# Changing an antibody Fv against a HotDog-domain protein, one mutant at a time

The surface that this binder covers is built mostly from loops, with greasy patches lying beside charged residues. It belongs to an acyl-CoA thioesterase-like N-terminal HotDog domain-containing protein from Alphaproteobacteria. All structures and outcomes here were computed, not measured, so experiments could disagree with them.

Target sequence: MDQALPEGFSPHVRKSPLTDPWEPLYAKPGADRLILGVRVRPEHCNSRNMPHGGFLAAMADNAMGLSLGVSLAGDGRESAGLVTVSLTLDYLGSAKLGQWLEFDTDFVKLGRSICFAEATVRADGQPIARARATFKVQAAKAAA

Starting binder, an antibody Fv with heavy chain (HC) and light chain (LC): VH: EVQLVESGGGLVQPGGSLRLSCAASGFTVTSHPIHWVRQAPGKGLEWVASINTGSGITYYADSVKGRFTISADTSKNTAYLQMNSLRAEDTAVYYCARQGDGGELDYWGQGTLVTVSS VL: DIQMTQSPSSLSASVGDRVTITCRASQSIFFFLAWYQQKPGKAPKLLIYSTSQLQSGVPSRFSGSRSGTDFTLTISSLQPEDFATYYCQQYLAAPLTFGQGTKVEIK

Backbone model:
């Protein structure tokens, strides 16, 4: 927590029960996306002190969903909900305690019913995973 | 029904201390972060502090860092704001508010007045 | 920190008027913008979240919109109970920040 944050990151204010044990989490706004950041701590790790593959997958899913939400809002569809249909990760490298992880959604495609996203996970700038996902667009709920 | 009730406001001398309470009902403080927002007489709203009890993470406005401490007692479903080294400019109505799922402040208490005056 | 600049600071209007209030963010906040209504001696009340989503129980005469970093609250036909002060607030990042408020008064 007391380490300097990379430029542009600030505390991520949206919460979810799944991610509470993993806080603090950070976000950096891009043009049409949110990059999530976190410093690796023991609660993110498997028993070998490396970020758990499931942790990386959950964070990548969250980052892609948030960035699709931002992209949908830019397309006038800010009330649409998203549900993950598929999520695939290729684990390309490892990371260790104290490294800075970034979950950067660098590809989105907005469809009427299905959206696509891809993200790169980097540890201190080095790619350690590539993620891709499809999301079902939920119909916007009418105003209550 | 979601409700938040603040208490503990009053008159205090500069340099003094005061503890505010925010009793929550209709939800658990572990499921929604709690915020303190203050409003000086005749002025606008100023965010003061927040706590996510699920993570234990707290944030503070620069104007209160080092002087104020937000905390919670989950067994009493209550958040607190400990205010130390109070200054005249801390005079305000203090509201507690619940953070909704999207991050917005969806429910607010009635407020409690803190007056810092000689 | 993200500054929220609200205009006008006050306005006078008659029942039935269309009222618009604007709020500008100092940097992109996407859709992370809320509007609150506050009557004298009362707590703020959430009207709109996510730029345009009405909170439960809020009349449909209230609406919100965005163009880039410019946000607008619109009251399509002002009612007597709408005379109040309105605040915008960004919630993309801590510290959370509010506009300075817009007081809507009886003409």
């Amino acid at each position: 927590m007391d380490q300097a944050l990379p430029e542009g990151f600030s505390p991520h204010v949206r919460k979810s029960p799944l991610t509470d044990p993993w806080e603090p989490l950070y976000a950096k706004p891009g043009a049409d996306r949110l990059i999530l950041g976190v410093r690796v701590r023991p609660e993110h790790c498997n028993s070998r002190n490396m970020p758990h593959g499931g942790f990386l997958a959950a964070m990548a899913d969250n980052a892609m969903g948030l960035s699709l939400g931002v992209s949908l809002a830019g397309d006038g569809r800010e009330s649409a909900g998203l549900v993950t249909v598929s999520l695939t990760l290729d684990y390309l490298g490892s990371a260790k305690l104290g490294q800075w992880l970034e979950f950067d959604t660098d590809f989105v495609k907005l469809g009427r019913s299905i959206c696509f996203a891809e993200a790169t996970v980097r540890a201190d700038g080095q790619p350690i995973a590539r993620a891709r996902a499809t999301f079902k667009v939920q119909a916007a709920k009418a105003a209550a | 029904e979601v409700q938040l009730v603040e208490s503990g406001g009053g008159l205090v001398q500069p340099g003094g201390s005061l503890r505010l309470s925010c009793a929550a009902s209709g939800f658990t403080v572990t499921s929604h972060p709690i915020h303190w927002v203050r409003q000086a007489p005749g002025k606008g709203l100023e965010w003061v502090a927040s706590i996510n009890t699920g993570s234990g993470i707290t944030y503070y406005a620069d104007s209160v860092k080092g002087r104020f401490t937000i905390s919670a007692d989950t067994s009493k479903n209550t958040a607190y704001l400990q205010m130390n080294s109070l200054r005249a400019e801390d005079t305000a109505v203090y509201y507690c508010a619940r953070q909704g799922d999207g991050g917005e402040l969806d429910y607010w208490g009635q407020g409690t007045l803190v007056t810092v005056s000689s | 920190d993200i500054q929220m600049t609200q205009s006008p600071s006050s306005l006078s209007a008659s029942v039935g008027d269309r009222v618009t209030i604007t709020c500008r963010a100092s940097q992109s906040i996407f859709f992370f913008l809320a509007w609150y209504q506050q009557k004298p001696g009362k707590a703020p009340k959430l009207l709109i979240y996510s730029t345009s989503q009405l909170q439960s129980g809020v009349p449909s005469r209230f609406s919100g919109s965005r163009s880039g970093t410019d946000f607008t609250l619109t009251i399509s036909s002002l009612q007597p109970e709408d005379f109040a002060t309105y605040y915008c607030q960004q919630y993309l990042a801590a510290p959370l920040t509010f506009g300075q408020g817009t007081k809507v008064e009886i003409k």

Residues were numbered sequentially along each chain. In the starting model, the heavy chain lay over target K15, D20, E23 and P24: HC N52 and HC S55 hydrogen-bonded to the acidic pair D20 and E23 or to E23 alone, and HC P33 packed against K15. The light chain covered a greasier area, where LC F30, LC F31 and LC L92 met target P29, L34, V70 and A73. Each mutant below was built on the best design so far and compared with it.

1. The first mutant carried LC S50N + LC Y91R. The complex it formed with the target was predicted to be far looser than with the best design so far, which stayed unchanged. LC S50 (CDR-L2) had only grazed target E78, and LC Y91 (CDR-L3) had only grazed V13. Neither replacement settled into a reliable position in the model. A charged arginine may be a poor substitute for an aromatic ring beside V13, but the two substitutions were not separated.

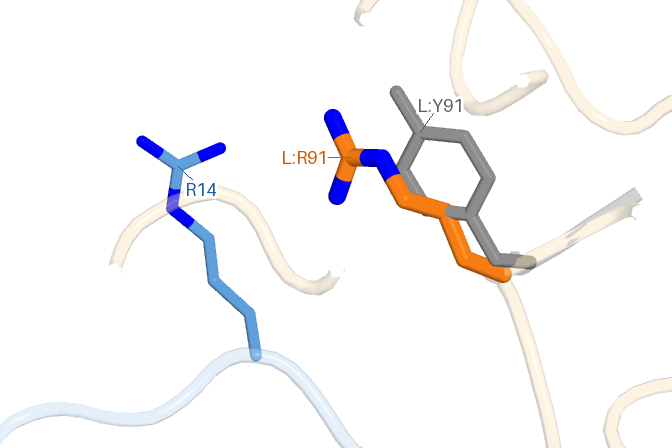
Close-up of LC Y91R near target R14, with the old side chain in gray, the new one in orange and the target residue in blue. The close-ups each come from a single predicted structure, whose polar contacts are dashed; only those that persist from model to model count as bonds in the text.

2. The next mutant carried HC T30L + LC S52R. Benchmarked against the best design so far, it was predicted to rank higher for binding, and both substitutions were kept. LC S52 (CDR-L2) had hydrogen-bonded to target E78; LC R52 packed on E78 and formed a salt bridge with it. The pairing of opposite charges probably helped. HC L30 (CDR-H1) touched K15 as lightly as the threonine had, though its share in the result is unknown.

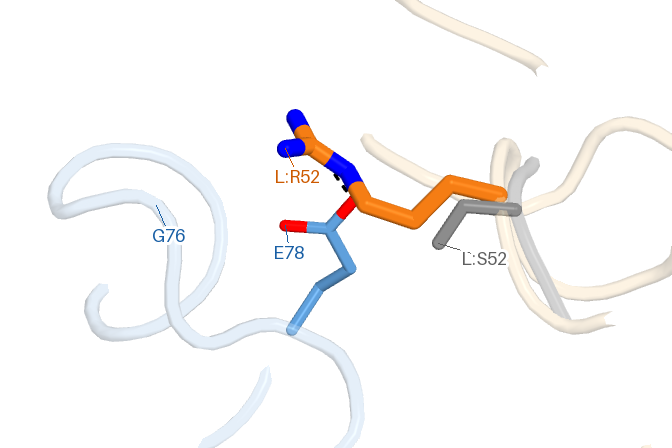
Close-up of LC S52R with target G76 and E78.

3. This mutant carried LC A94F alone. Its predicted affinity was an improvement over the best design so far, and the substitution was kept. LC A94 (CDR-L3) had packed on target P11; the phenylalanine reached both P11 and V13. The larger aromatic side chain plausibly covered more of this greasy spot, even though LC F30 lost its packing on D32.

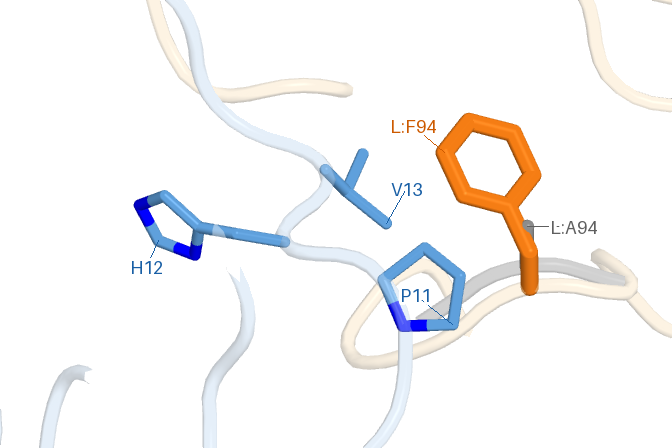
Close-up of LC A94F with target P11, H12 and V13.

4. Here HC L30F + HC Y59F + LC R52Y came together. In this model they appeared to leave the binder worse at binding the target, so the best design so far stood. HC F30 still only brushed K15, and HC F59 (CDR-H2) still packed on P11. The clear change was at LC 52, where tyrosine gave up the salt bridge with E78 and merely grazed A73. Losing that charge pair is a likely cause, though not an isolated one.

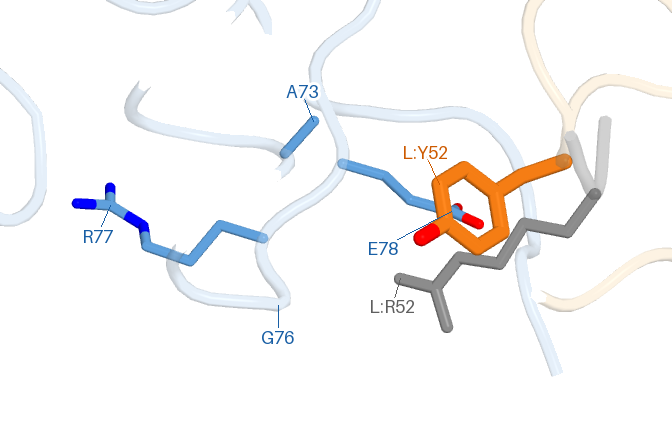
Close-up of LC R52Y with target A73, G76, R77 and E78.

5. This mutant carried HC P33F + HC Q99F. With both in place, predicted binding fell, and neither was kept. HC F33 (CDR-H1) packed on K15, as the proline had. HC Q99 (CDR-H3) had used its side chain to hydrogen-bond to the backbone of V13; HC F99 packed on V13 instead. Phenylalanine's side chain cannot make that hydrogen bond, which may explain the drop, although HC P33F could have contributed.

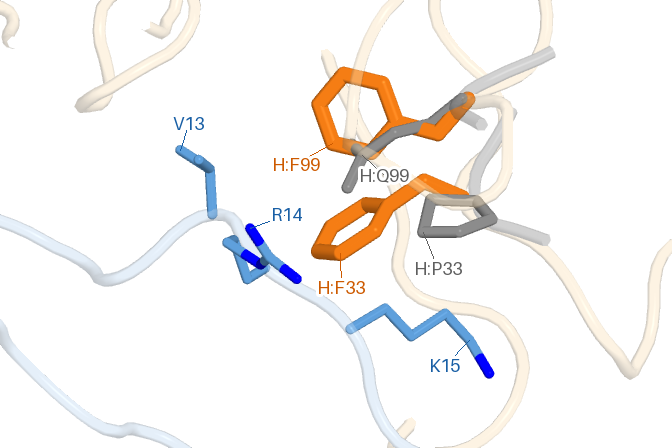
Close-up of HC Q99F and HC P33F with target V13, R14 and K15.

6. The single substitution here was LC F30L. The complex was predicted to be tighter than with the best design so far, and the leucine was kept. In CDR-L1, both side chains packed on target P29, L34 and V70. Around the leucine, LC S28 gained packing on P29, LC F31 on G74 and LC F32 on V70, while LC F94 lost its packing on P11 and HC I57 its packing on E23. Perhaps the smaller side chain let its neighbors settle closer.

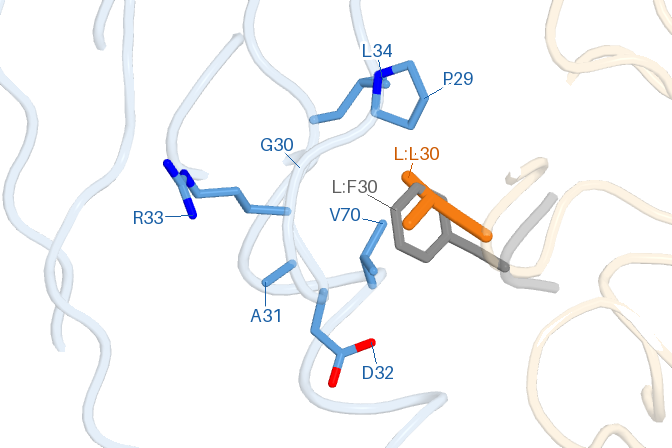
Close-up of LC F30L with target P29, G30, A31, D32, R33, L34 and V70.

7. This mutant carried HC S31D + HC G103D + LC A93V. Benchmarked against the best design so far, it was predicted to rank higher for binding, and all three were kept. HC G103 (CDR-H3) had only grazed V13; HC D103 formed a salt bridge with R14 and hydrogen-bonded to the backbone of K15. LC V93 (CDR-L3) packed on S10 and P11, which the alanine had touched lightly. HC D31 (CDR-H1) still only grazed K15. The new charge pair at R14 is the most visible gain, but the model did not isolate it.

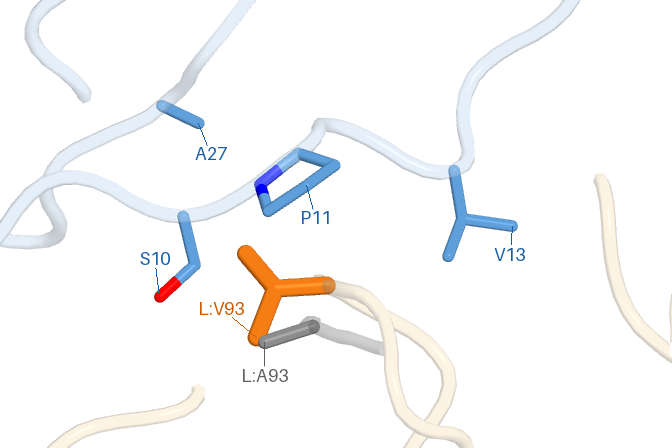
Close-up of LC A93V with target S10, P11, V13 and A27.

8. Next came HC S55Y + LC L30K. Predicted affinity showed a large decline from the best design so far, which was retained. HC S55 had packed on D20 and E23 and hydrogen-bonded to E23; HC Y55 packed on D20 and P21. LC K30 hydrogen-bonded to the backbone of G30 and A31, but lost the leucine's packing on P29, D32 and L34. A charged side chain probably suits that greasy pocket poorly, though either substitution could have done the damage.

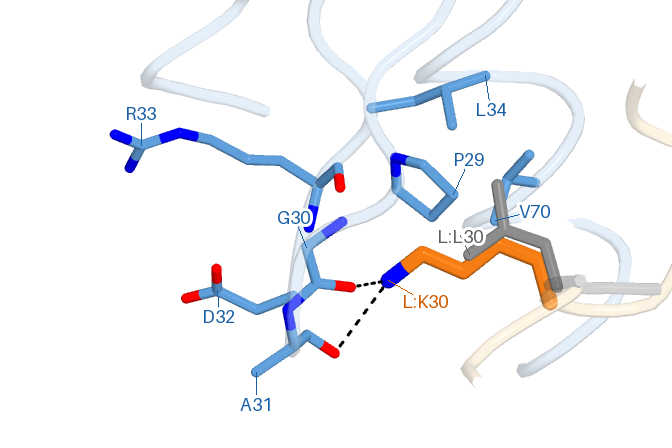
Close-up of LC L30K with target P29, G30, A31, D32, R33, L34 and V70.

9. This mutant carried HC G54P + HC I57K + LC Y91A. In this model it appeared worse at binding the target, and nothing was kept. HC P54 (CDR-H2) gained packing on K15, HC K57 moved from E23 to P24, and LC A91 grazed V13 as the tyrosine had. Elsewhere, HC D103 lost its hydrogen bond to the backbone of K15, and LC R52 lost one to the backbone of A73. The contacts do not show which substitution was responsible.

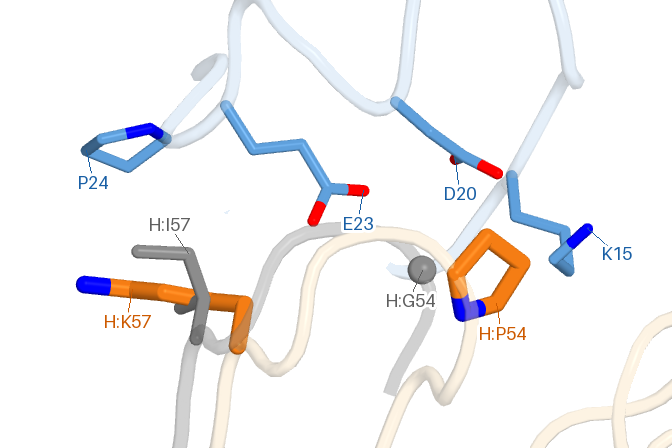
Close-up of HC I57K and HC G54P with target K15, D20, E23 and P24.

10. HC S55T was tried alone. With it in place, predicted binding fell, and the serine stayed. The threonine packed on D20 but lost both the packing on E23 and the hydrogen bond to it; HC N52 lost its own hydrogen bond to E23 as well. Since threonine keeps the hydroxyl, its extra bulk is the likelier problem.

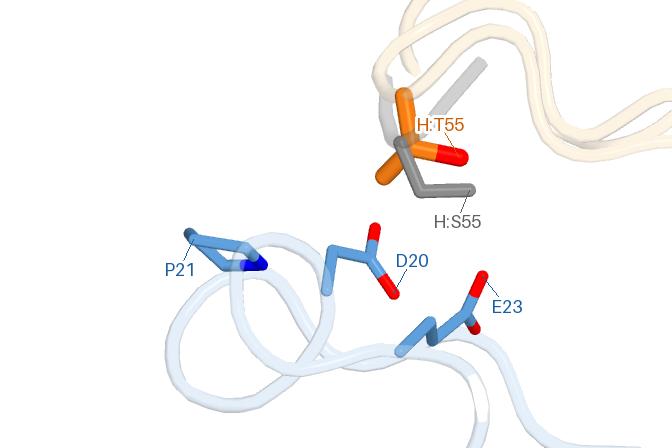
Close-up of HC S55T with target D20, P21 and E23.

11. HC S55L was also tried alone. Its complex was predicted to be far looser than with the best design so far, so the serine stayed again. The leucine packed on D20 and P21, and contact with E23 disappeared. The HC L30 backbone hydrogen bond to K15 and the HC D103 salt bridge with R14 went too. Leucine is bulkier than serine and its side chain cannot hydrogen-bond, a likely handicap beside acidic residues.

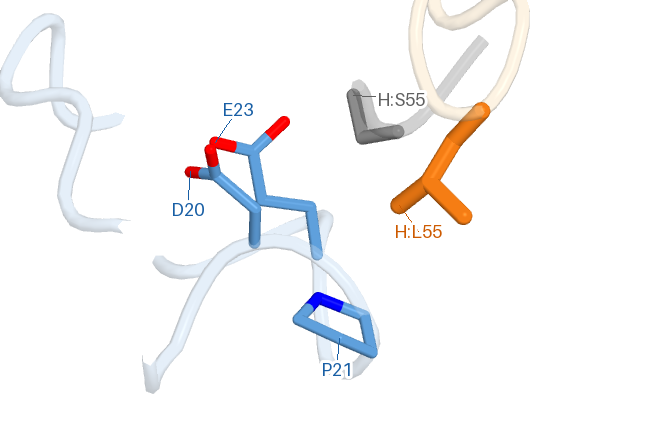
Close-up of HC S55L with target D20, P21 and E23.

12. This mutant carried HC H32Y + HC D103G + LC R52S. Benchmarked against the best design so far, it was predicted to rank lower for binding, and it was dropped. HC Y32 (CDR-H1) grazed K15 just as the histidine had. HC G103 lost the salt bridge with R14 and the hydrogen bond to the backbone of K15, while LC S52 lost the arginine's hydrogen bond to the backbone of A73. The missing polar contacts probably mattered, but their shares cannot be divided.

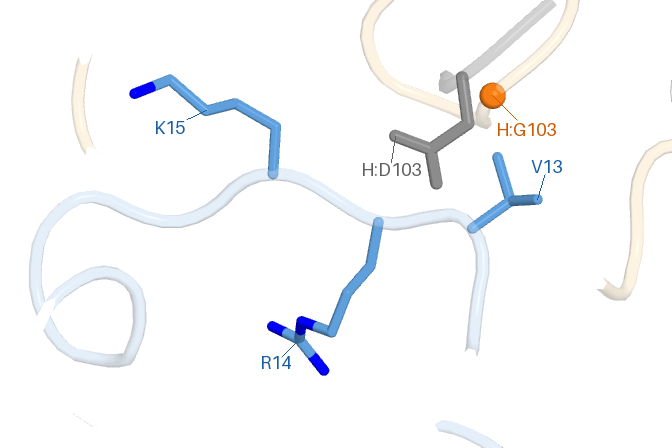
Close-up of HC D103G with target V13, R14 and K15.

13. LC F94Y was tried alone. Predicted affinity showed no real departure from the best design so far, and the phenylalanine was retained. Both side chains packed on P11, H12 and V13, and the backbone hydrogen bond with P11 was unchanged. The aromatic ring seems to be what counts here, with the added hydroxyl making no new contact.

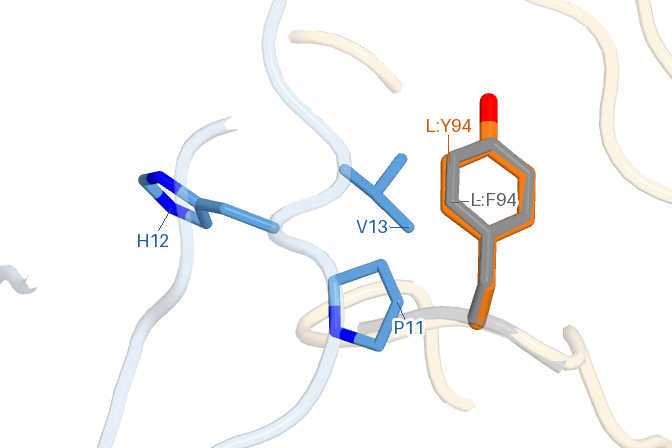
Close-up of LC F94Y with target P11, H12 and V13.

14. This mutant carried HC P33H + HC N52Y + LC V93F. In this model it appeared far worse at binding the target, and the best design so far stood. HC H33 gained a hydrogen bond to E23, but HC Y52 lost the asparagine's hydrogen bonds to K15, D20 and E23, and HC S55 lost its own to E23. LC F93 left P11 for A27 and P29. Replacing a small polar side chain at HC 52 with a bulky ring may have hurt most, but this was not tested alone.

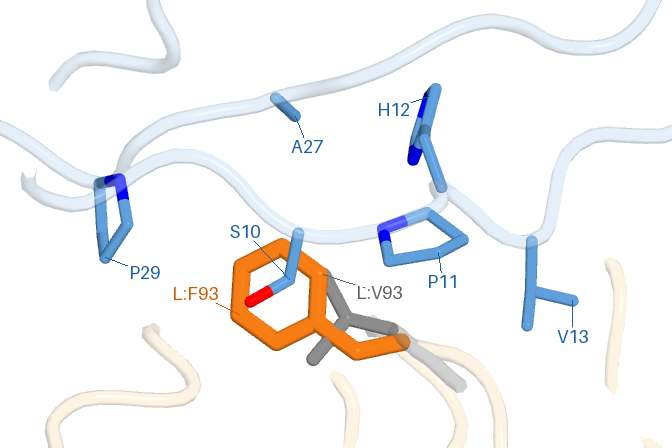
Close-up of LC V93F with target S10, P11, H12, V13, A27 and P29.

The best design overall was therefore the one reached with mutant 7, carrying HC T30L + HC S31D + HC G103D + LC F30L + LC S52R + LC A93V + LC A94F. It was predicted to bind far better than the starting binder.

Final binder sequence: VH: EVQLVESGGGLVQPGGSLRLSCAASGFTVLDHPIHWVRQAPGKGLEWVASINTGSGITYYADSVKGRFTISADTSKNTAYLQMNSLRAEDTAVYYCARQGDGDELDYWGQGTLVTVSS VL: DIQMTQSPSSLSASVGDRVTITCRASQSILFFLAWYQQKPGKAPKLLIYSTRQLQSGVPSRFSGSRSGTDFTLTISSLQPEDFATYYCQQYLVFPLTFGQGTKVEIK

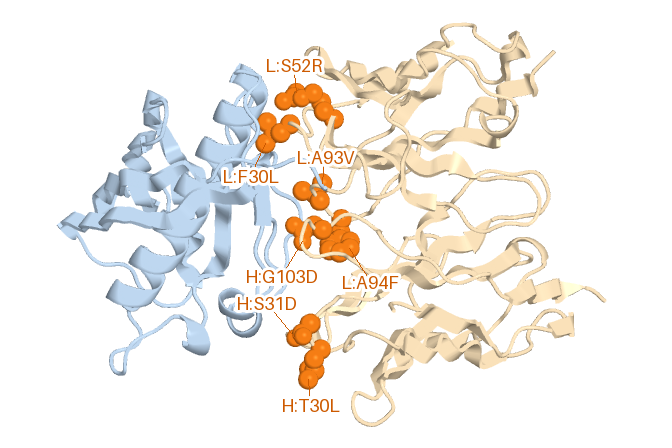
The whole final complex, with the target in pale blue, the binder in pale orange and the side chains that differ from the start as orange spheres.

What does this target want from a binder? Beside D20 and E23, the predictions favored a small polar side chain at HC 55: threonine and leucine each lost ground alone, as did tyrosine in company. Asparagine at HC 52 looked valuable for its hydrogen bonds, though its replacement was tested only in a group. An acidic side chain at HC 103 suited R14, and arginine at LC 52 suited the area around E78 and A73, again on grouped evidence.

On the greasy side, the clearest lessons were an aromatic ring at LC 94, over P11 and V13, and leucine rather than phenylalanine at LC 30, against P29, L34 and V70. Valine at LC 93 appeared in a favored group. The predictions also favored leaving HC P33, HC Q99 and LC Y91 alone, since every mutant that changed them declined, always with other substitutions present. What to avoid, then, is bulk at HC 55 and, more tentatively, a charge at LC 30 or the loss of polar partners near K15, D20 and E23.